The target was a DUF2591 domain-containing protein from Burkholderiaceae.

Target sequence: MDAMSLKGAQLDYWVACAERQNGHAESDAIPTPPPAFSSDRALADAIIDREGIVVVLAVDAEFGNQYIAGAGPANAYGFPNASDGLWMGDGRLEAAMRCYVDRTFTPQRATD

Starting minibinder sequence: SEELRETMKRQIITLRAIRKKAKELGDTEAVSAVEPILERLEDVYNGNFTDEAAEKIISETKAVIVPILP

This is the structural model for those sequences.
Amino acid sequence: MDAMSLKGAQLDYWVACAERQNGHAESDAIPTPPPAFSSDRALADAIIDREGIVVVLAVDAEFGNQYIAGAGPANAYGFPNASDGLWMGDGRLEAAMRCYVDRTFTPQRATD
Amino acid sequence: SEELRETMKRQIITLRAIRKKAKELGDTEAVSAVEPILERLEDVYNGNFTDEAAEKIISETKAVIVPILP
């Protein structure tokens, strides 16, 4: 599983798996379809706040805008800590959920 | 590979964002650390691409980014 290739319902599914893995799910069953973690701000913000994820917008003239997510707290630049990795997405929720999924299933990742 | 190109693209975006913020804050040491690696990364991404060159510069870029974003 490569978290950076996940989007939409596939990303939502793996977030639900992460919620179960980390003891935040109400049941062991994953709903079909999974909760819309990558598009529902309220669902995503609960995870972002709980897990201490920081997201910053990177405006780039060549490649367009990208959101960068990683571990908090934000440094003097307003960026997340890079030592555990950085994740990207076209949206704030997408970047943050990719971070959460990858941290859950690929611990000790220092090379992203 | 296409995966390596996407990783380099993401690193370019990140380094440009760091450089912009470092310039705004007057952090000339960070700007000096970022500019050479960003130039090399762009050279590989835009023309001198091989998987070997990409893997090497990706690793070296992480070594630059991690200390700047503690």

Everything we say here about structures and binding was computed, not measured.

## Mutant 1: position 69

Carrying p.Leu69Tyr, the binder formed a far weaker predicted interaction than the starting design, our first template. In the binder's tail, Leu69 had nestled against target Tyr77, Phe79 and Ala82, sharing a backbone hydrogen bond with Ala82. Tyrosine instead met target Pro73, Ala74 and Asn75, suggesting that its ring did not fit the original spot.

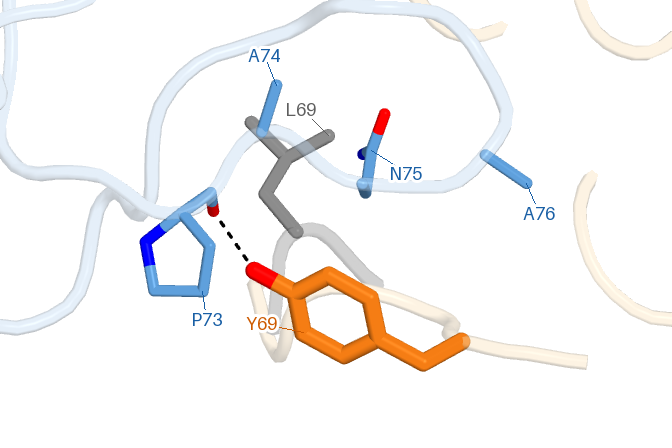
Here is p.Leu69Tyr, old binder overlaid on the new pose, with the old side chain gray, the new orange and target Pro73 to Ala76 blue. Only one of the repeated predictions is pictured each time, with dashes for its possible hydrogen bonds; a bond that most other predictions lack is treated as absent in the text.

## Mutant 2: positions 16 and 69

With p.Arg16Phe and p.Leu69Ala, the mutant was expected to bind far more weakly than the template. It could not be placed reliably. Phenylalanine could not supply binder Arg16's salt bridges to target Asp60 and Glu62, and alanine offered less hydrophobic surface than leucine. Either might have been responsible.

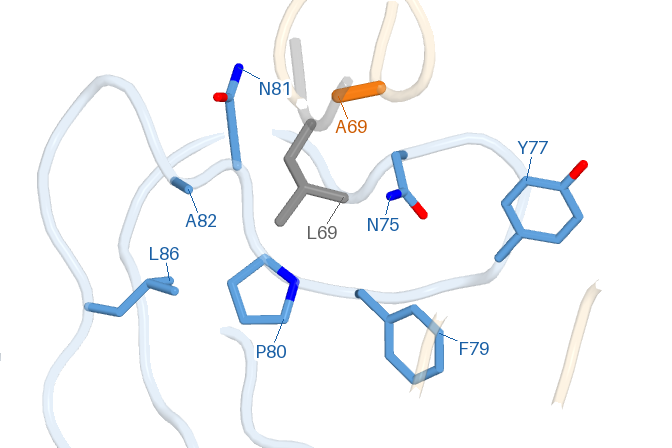
We see p.Leu69Ala amid target residues including Tyr77, Phe79 and Ala82.

## Mutant 3: position 42

The next swap was p.Glu42Leu, and the predicted outcome was improved binding. Neither side chain, on the binder's second helix, kept hold of the target. Binder Ile13 picked up a contact with target Asp60, but the contacts offered no direct explanation. This became the template.

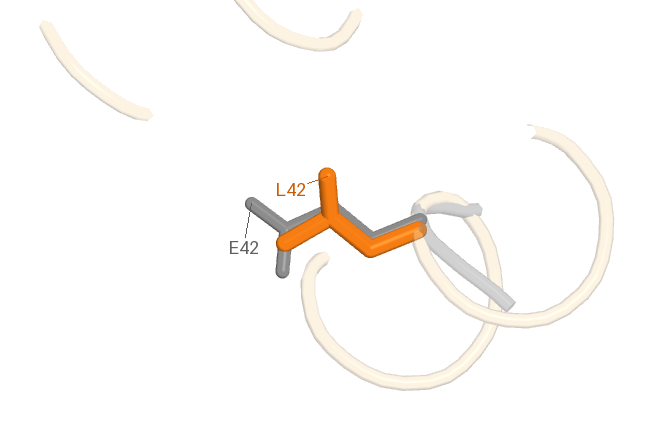
This is p.Glu42Leu, with no target residue near enough to draw.

## Mutant 4: positions 18 and 69

As a result of p.Ile18Val and p.Leu69Gln, much predicted affinity was lost, and no dependable binding arrangement emerged. Both original residues had leaned on target Tyr77 and Phe79. Polar glutamine plausibly suited those rings poorly, although this pair could not separate the swaps.

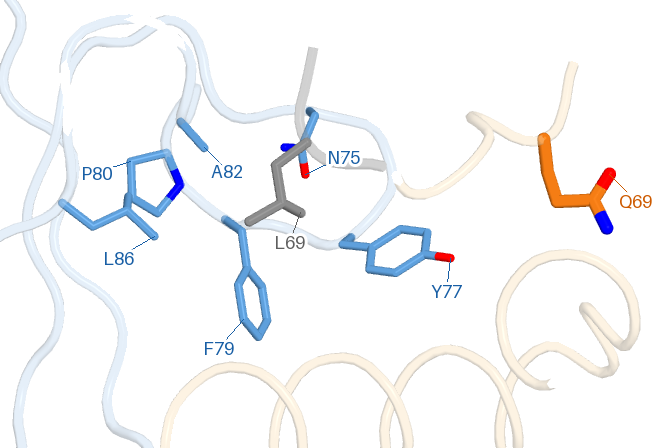
Overlaid on the earlier pose, p.Leu69Gln appears beside target Tyr77, Phe79 and Ala82.

## Mutant 5: position 30

The p.Ala30Thr mutant was predicted to engage the target less strongly than the template did. Alanine, on the second helix, had only grazed target Tyr77, whereas threonine packed against it and made a hydrogen bond. Yet binder Ile18 and Ala22 lost touch with that ring. Perhaps the new bond did not repay the rearrangement in this template.

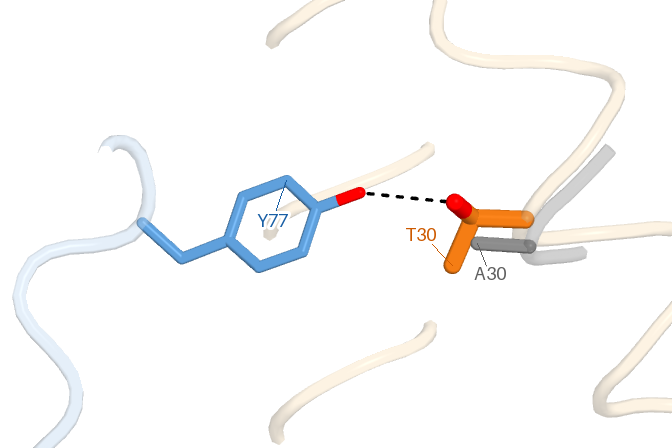
Here p.Ala30Thr faces target Tyr77.

## Mutant 6: position 10

Carrying p.Arg10Gly, the binder formed a far weaker modelled interaction than the template. Arginine had lain against target Met4 and Met88. Glycine merely skimmed target Gln66 and Met88, and binder Ile13 lost its own Met88 contact. Removing the side chain probably cost packing, and flexible glycine may also have loosened the first helix.

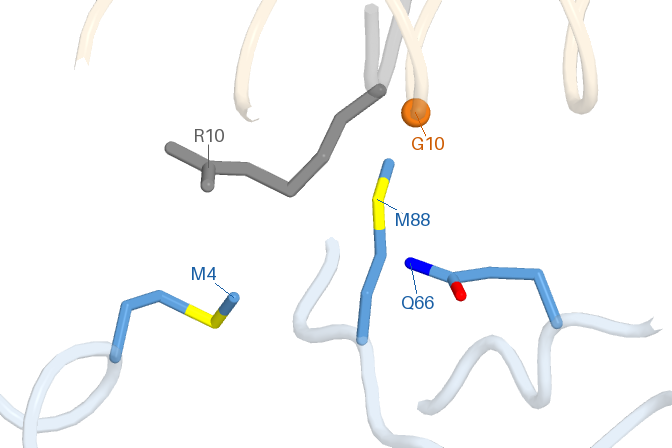
Target Met4, Gln66 and Met88 accompany p.Arg10Gly.

## Mutant 7: positions 47 and 70

With p.Gly47Ser and p.Pro70Ser, the mutant was expected to bind more tightly than the template. Binder position 47, on the second helix, had no lasting target contact either way. At the binder's tip, proline had brushed target Asn75 and Asn81, while serine brushed Asn81 and Ser83. Some packing disappeared, including binder Leu69 against target Tyr77, so the contacts did not explain the gain. Both swaps joined Leu42 in the template.

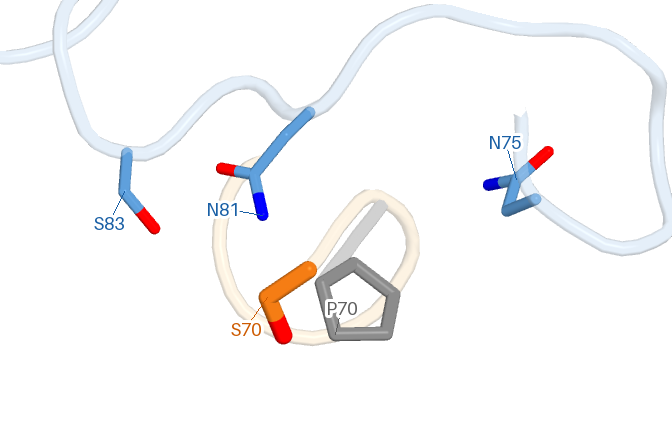
We see p.Pro70Ser near target Asn75, Asn81 and Ser83.

## Mutant 8: position 21

The binder then received p.Lys21Ala, and the predicted outcome was essentially no change. From the first helix, alanine still reached target Tyr77. Binder Ala22, Asp27 and Leu69 gained packing on that ring as Ile18 lost it, so lysine's length and charge seemed dispensable.

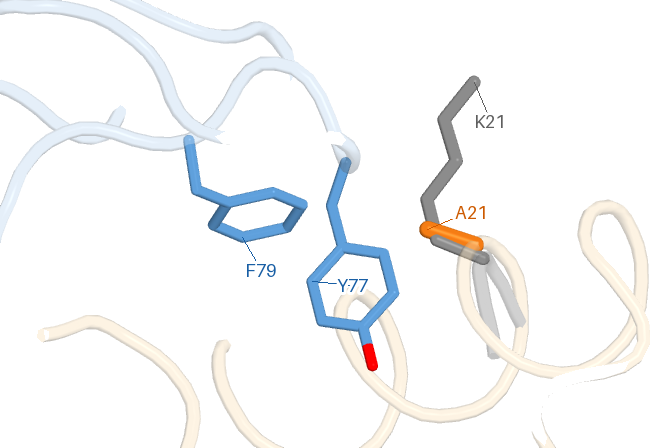
This view shows p.Lys21Ala with target Tyr77 and Phe79.

## Mutant 9: positions 16 and 18

As a result of p.Arg16Lys and p.Ile18Val, both on the first helix, predicted affinity fell below the template's. Lysine kept the salt bridges to target Asp60 and Glu62, and valine still met target Tyr77 and Phe79. No lost contact explained the decline, though arginine's broad, flat end might bridge acids better than lysine's single amine.

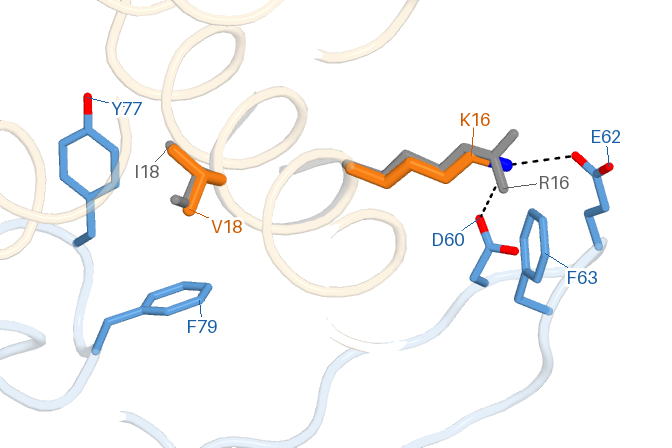
Here are p.Arg16Lys and p.Ile18Val with target Asp60, Glu62, Phe63, Tyr77 and Phe79.

## Mutant 10: positions 10 and 25

The mutant with p.Arg10Lys and p.Leu25Val was predicted to engage the target less strongly than the template did. Lysine retained target Met88 but lost Met4, while valine, like leucine, rested on target Tyr77. Valine is a poorer helix former and might have strained the first helix, but neither swap was tested alone.

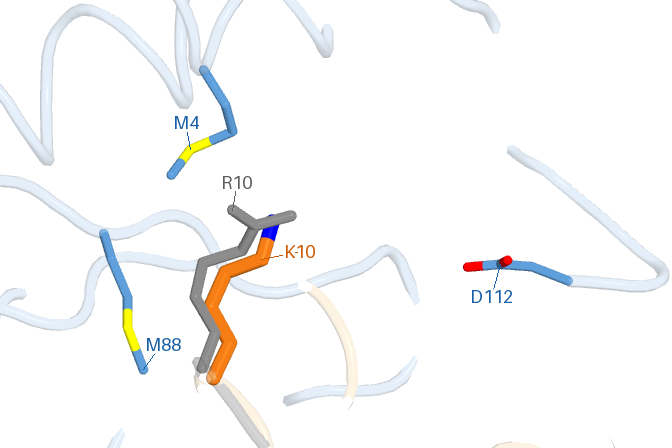
Target Met4, Met88 and Asp112 appear around p.Arg10Lys.

## Mutant 11: position 18

Carrying p.Ile18Val alone, the binder formed a predicted interaction that roughly matched the template's. The smaller side chain still reached target Tyr77 and Phe79. That pointed to p.Arg16Lys, alone or in combination, as the trouble in mutant 9, and cast more suspicion on p.Leu69Gln in mutant 4.

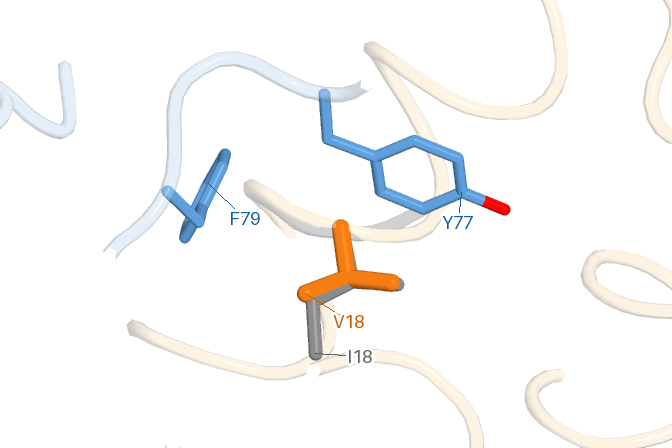
We see p.Ile18Val beside target Tyr77 and Phe79.

## Mutant 12: position 3

The p.Glu3Met mutant was expected to bind about as tightly as the template. Early in the first helix, glutamate had sat near target Asp2, another negative charge, while methionine found no stable partner. Any repulsion there was apparently too mild to matter.

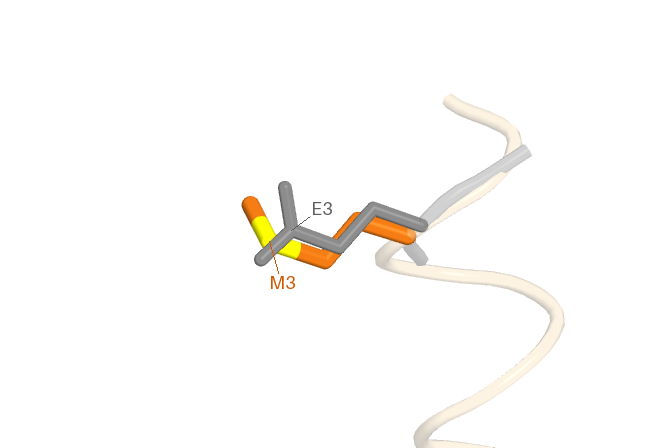
This is p.Glu3Met, with no target residue within drawing distance.

## Mutant 13: position 70

Next came p.Ser70Pro, and the predicted outcome was a steep decline in binding. Proline again only brushed target Asn75 and Asn81. Farther off, binder Ile13 lost target Met88, and binder Arg10 met target Gln66 while nearing the similarly charged Arg98. Because binder Ser47 remained, this reversal isolated the value of Ser70. Proline's rigid ring may have restricted how the tail, and thus the binder, settled.

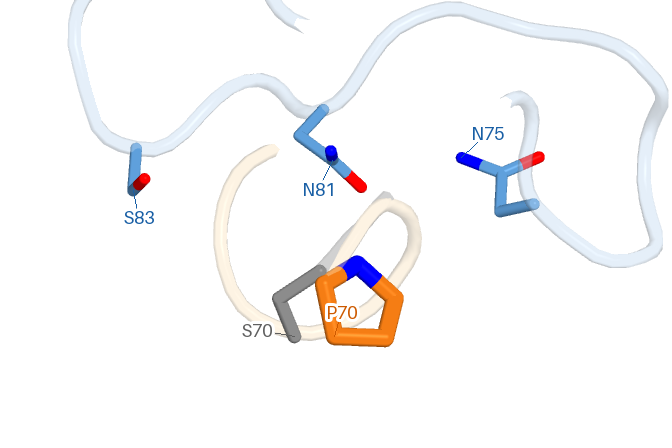
Here p.Ser70Pro lies near target Asn75, Asn81 and Ser83.

## Mutant 14: position 27

As a result of p.Asp27Tyr, predicted affinity was neither appreciably gained nor lost. In the loop after the first helix, aspartate had hydrogen-bonded to target Tyr77. Tyrosine instead lay against target Ala76 and Tyr77, seemingly an even trade.

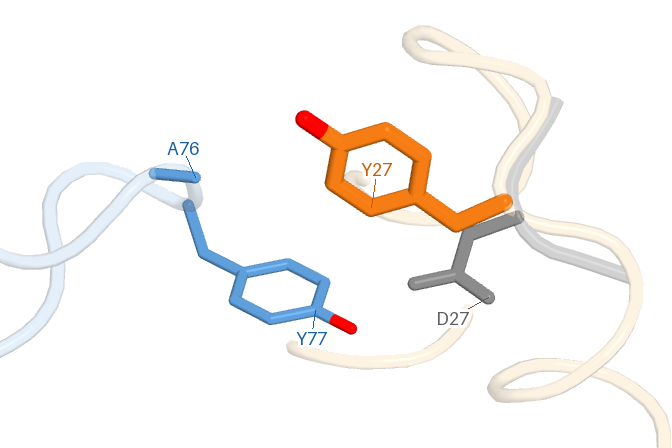
This view shows p.Asp27Tyr with target Ala76 and Tyr77.

## Mutant 15: positions 21 and 30

The mutant with p.Lys21Ala and p.Ala30Thr was predicted to engage the target about as strongly as the template did. Alanine touched target Tyr77, and threonine again hydrogen-bonded to it. Threonine's earlier penalty was absent, perhaps owing to its smaller neighbor or the newer template, but the bond still brought no net gain.

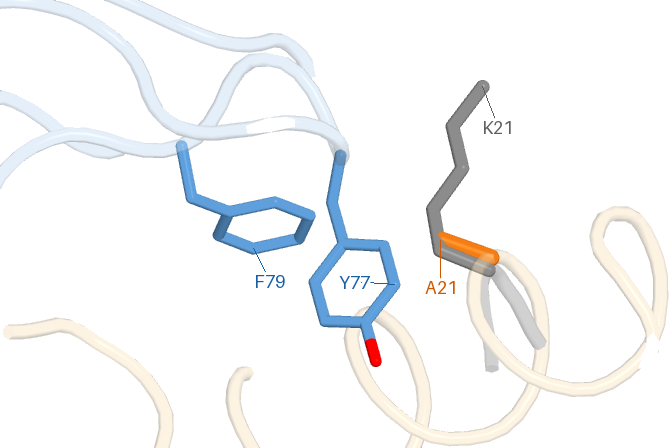
Target Tyr77 and Phe79 accompany p.Lys21Ala.

## Mutant 16: position 25

Carrying p.Leu25Thr, the binder formed a modelled interaction on a par with the template's. Threonine scarcely reached target Tyr77, where leucine had rested. Binder Asp27 now packed against that ring, and binder Lys21 against target Phe79, possibly compensating.

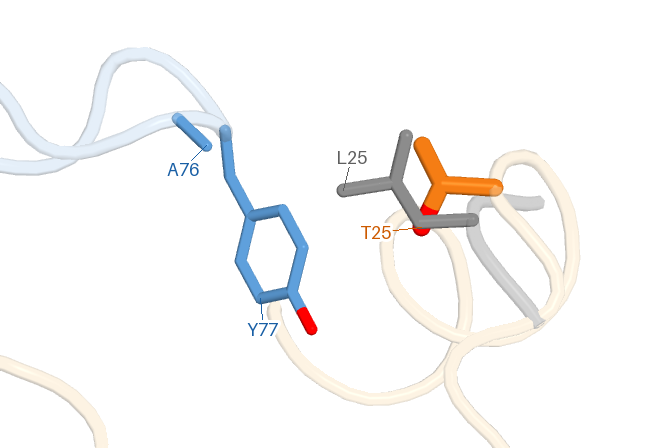
We see p.Leu25Thr near target Ala76 and Tyr77.

## Mutant 17: positions 18 and 69

With p.Ile18Lys and p.Leu69Val, the mutant was expected to bind far more weakly than the template. Lysine kept target Phe79 but lost Tyr77, and brought charge to a hydrophobic patch. Valine still touched target Ala82, but traded the backbone bond there for one to Asn75, and Phe79 packing for Asn81. Either swap could have hurt, though every mutant lacking binder Leu69 had fared badly.

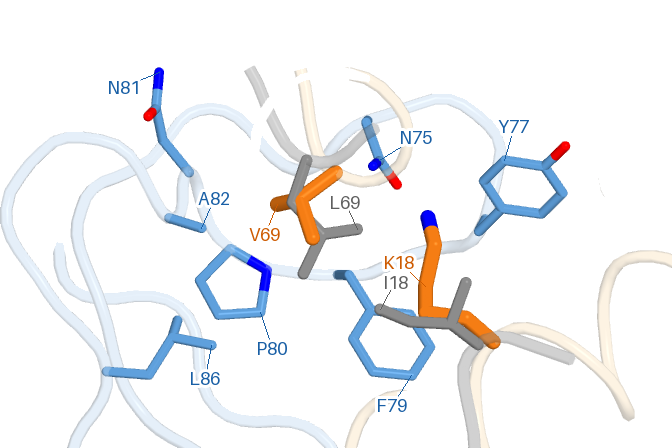
Here are p.Leu69Val and p.Ile18Lys with target residues including Asn75, Tyr77, Phe79 and Ala82.

## Mutant 18: positions 10 and 45

The binder received p.Arg10Glu and p.Tyr45Arg, and the predicted outcome was little change in binding. Glutamate held on to target Met88 but not Met4. On the second helix, arginine exchanged tyrosine's packing on target Phe63 for a salt bridge to target Glu62, and binder Ile12 also left Phe63. Positive charge at position 10 thus seemed optional here, although the new bridge may have masked a cost.

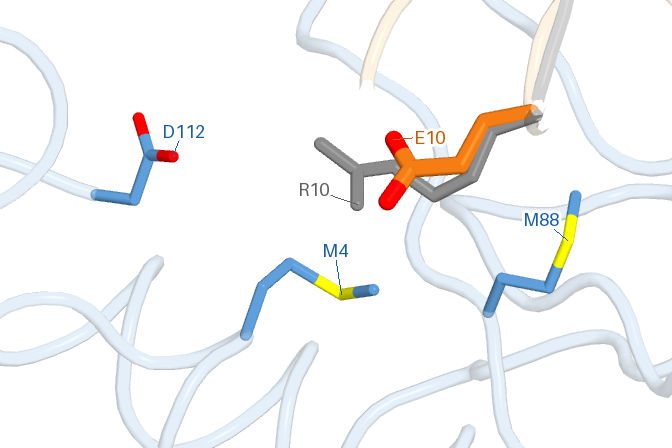
This is p.Arg10Glu with target Met4, Met88 and Asp112.

That left mutant 7 as the best design, carrying p.Glu42Leu, p.Gly47Ser and p.Pro70Ser, with far better predicted binding than the start.

Final sequence: SEELRETMKRQIITLRAIRKKAKELGDTEAVSAVEPILERLLDVYNSNFTDEAAEKIISETKAVIVPILS

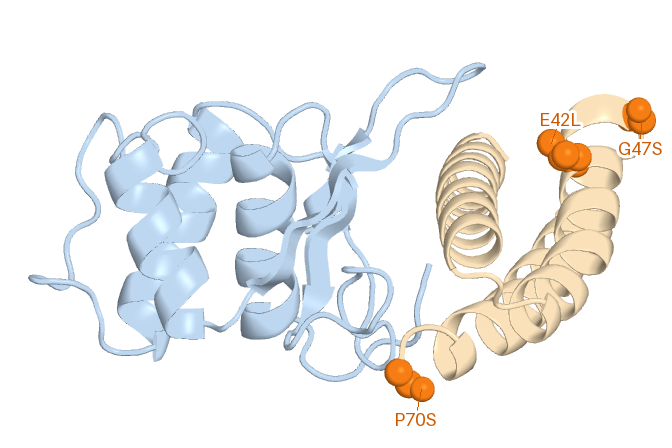
The whole complex shows the target pale blue, the binder pale orange and the side chains from p.Glu42Leu, p.Gly47Ser and p.Pro70Ser as orange spheres.

So what did this target want? The predictions favored leucine at binder position 69, seated against target Phe79 and Ala82 with a backbone bond to the latter, followed by serine at 70. On the binder's first helix, they appeared to favor arginine at 16, facing target Asp60 and Glu62, and a side chain at 10 long enough to pack on target Met88. Binder Leu42 helped without a steady target contact.

Binder Lys9, Ile12, Ile13 and Tyr45 covered target Phe63, though none was swapped alone. Around target Tyr77 and Phe79, the predictions accepted either isoleucine or valine at binder position 18 and tolerated single swaps at 21, 25 and 27, while an added hydrogen bond from position 30 earned nothing. They argued most against glycine at 10, proline at 70 and designs that gave up Leu69.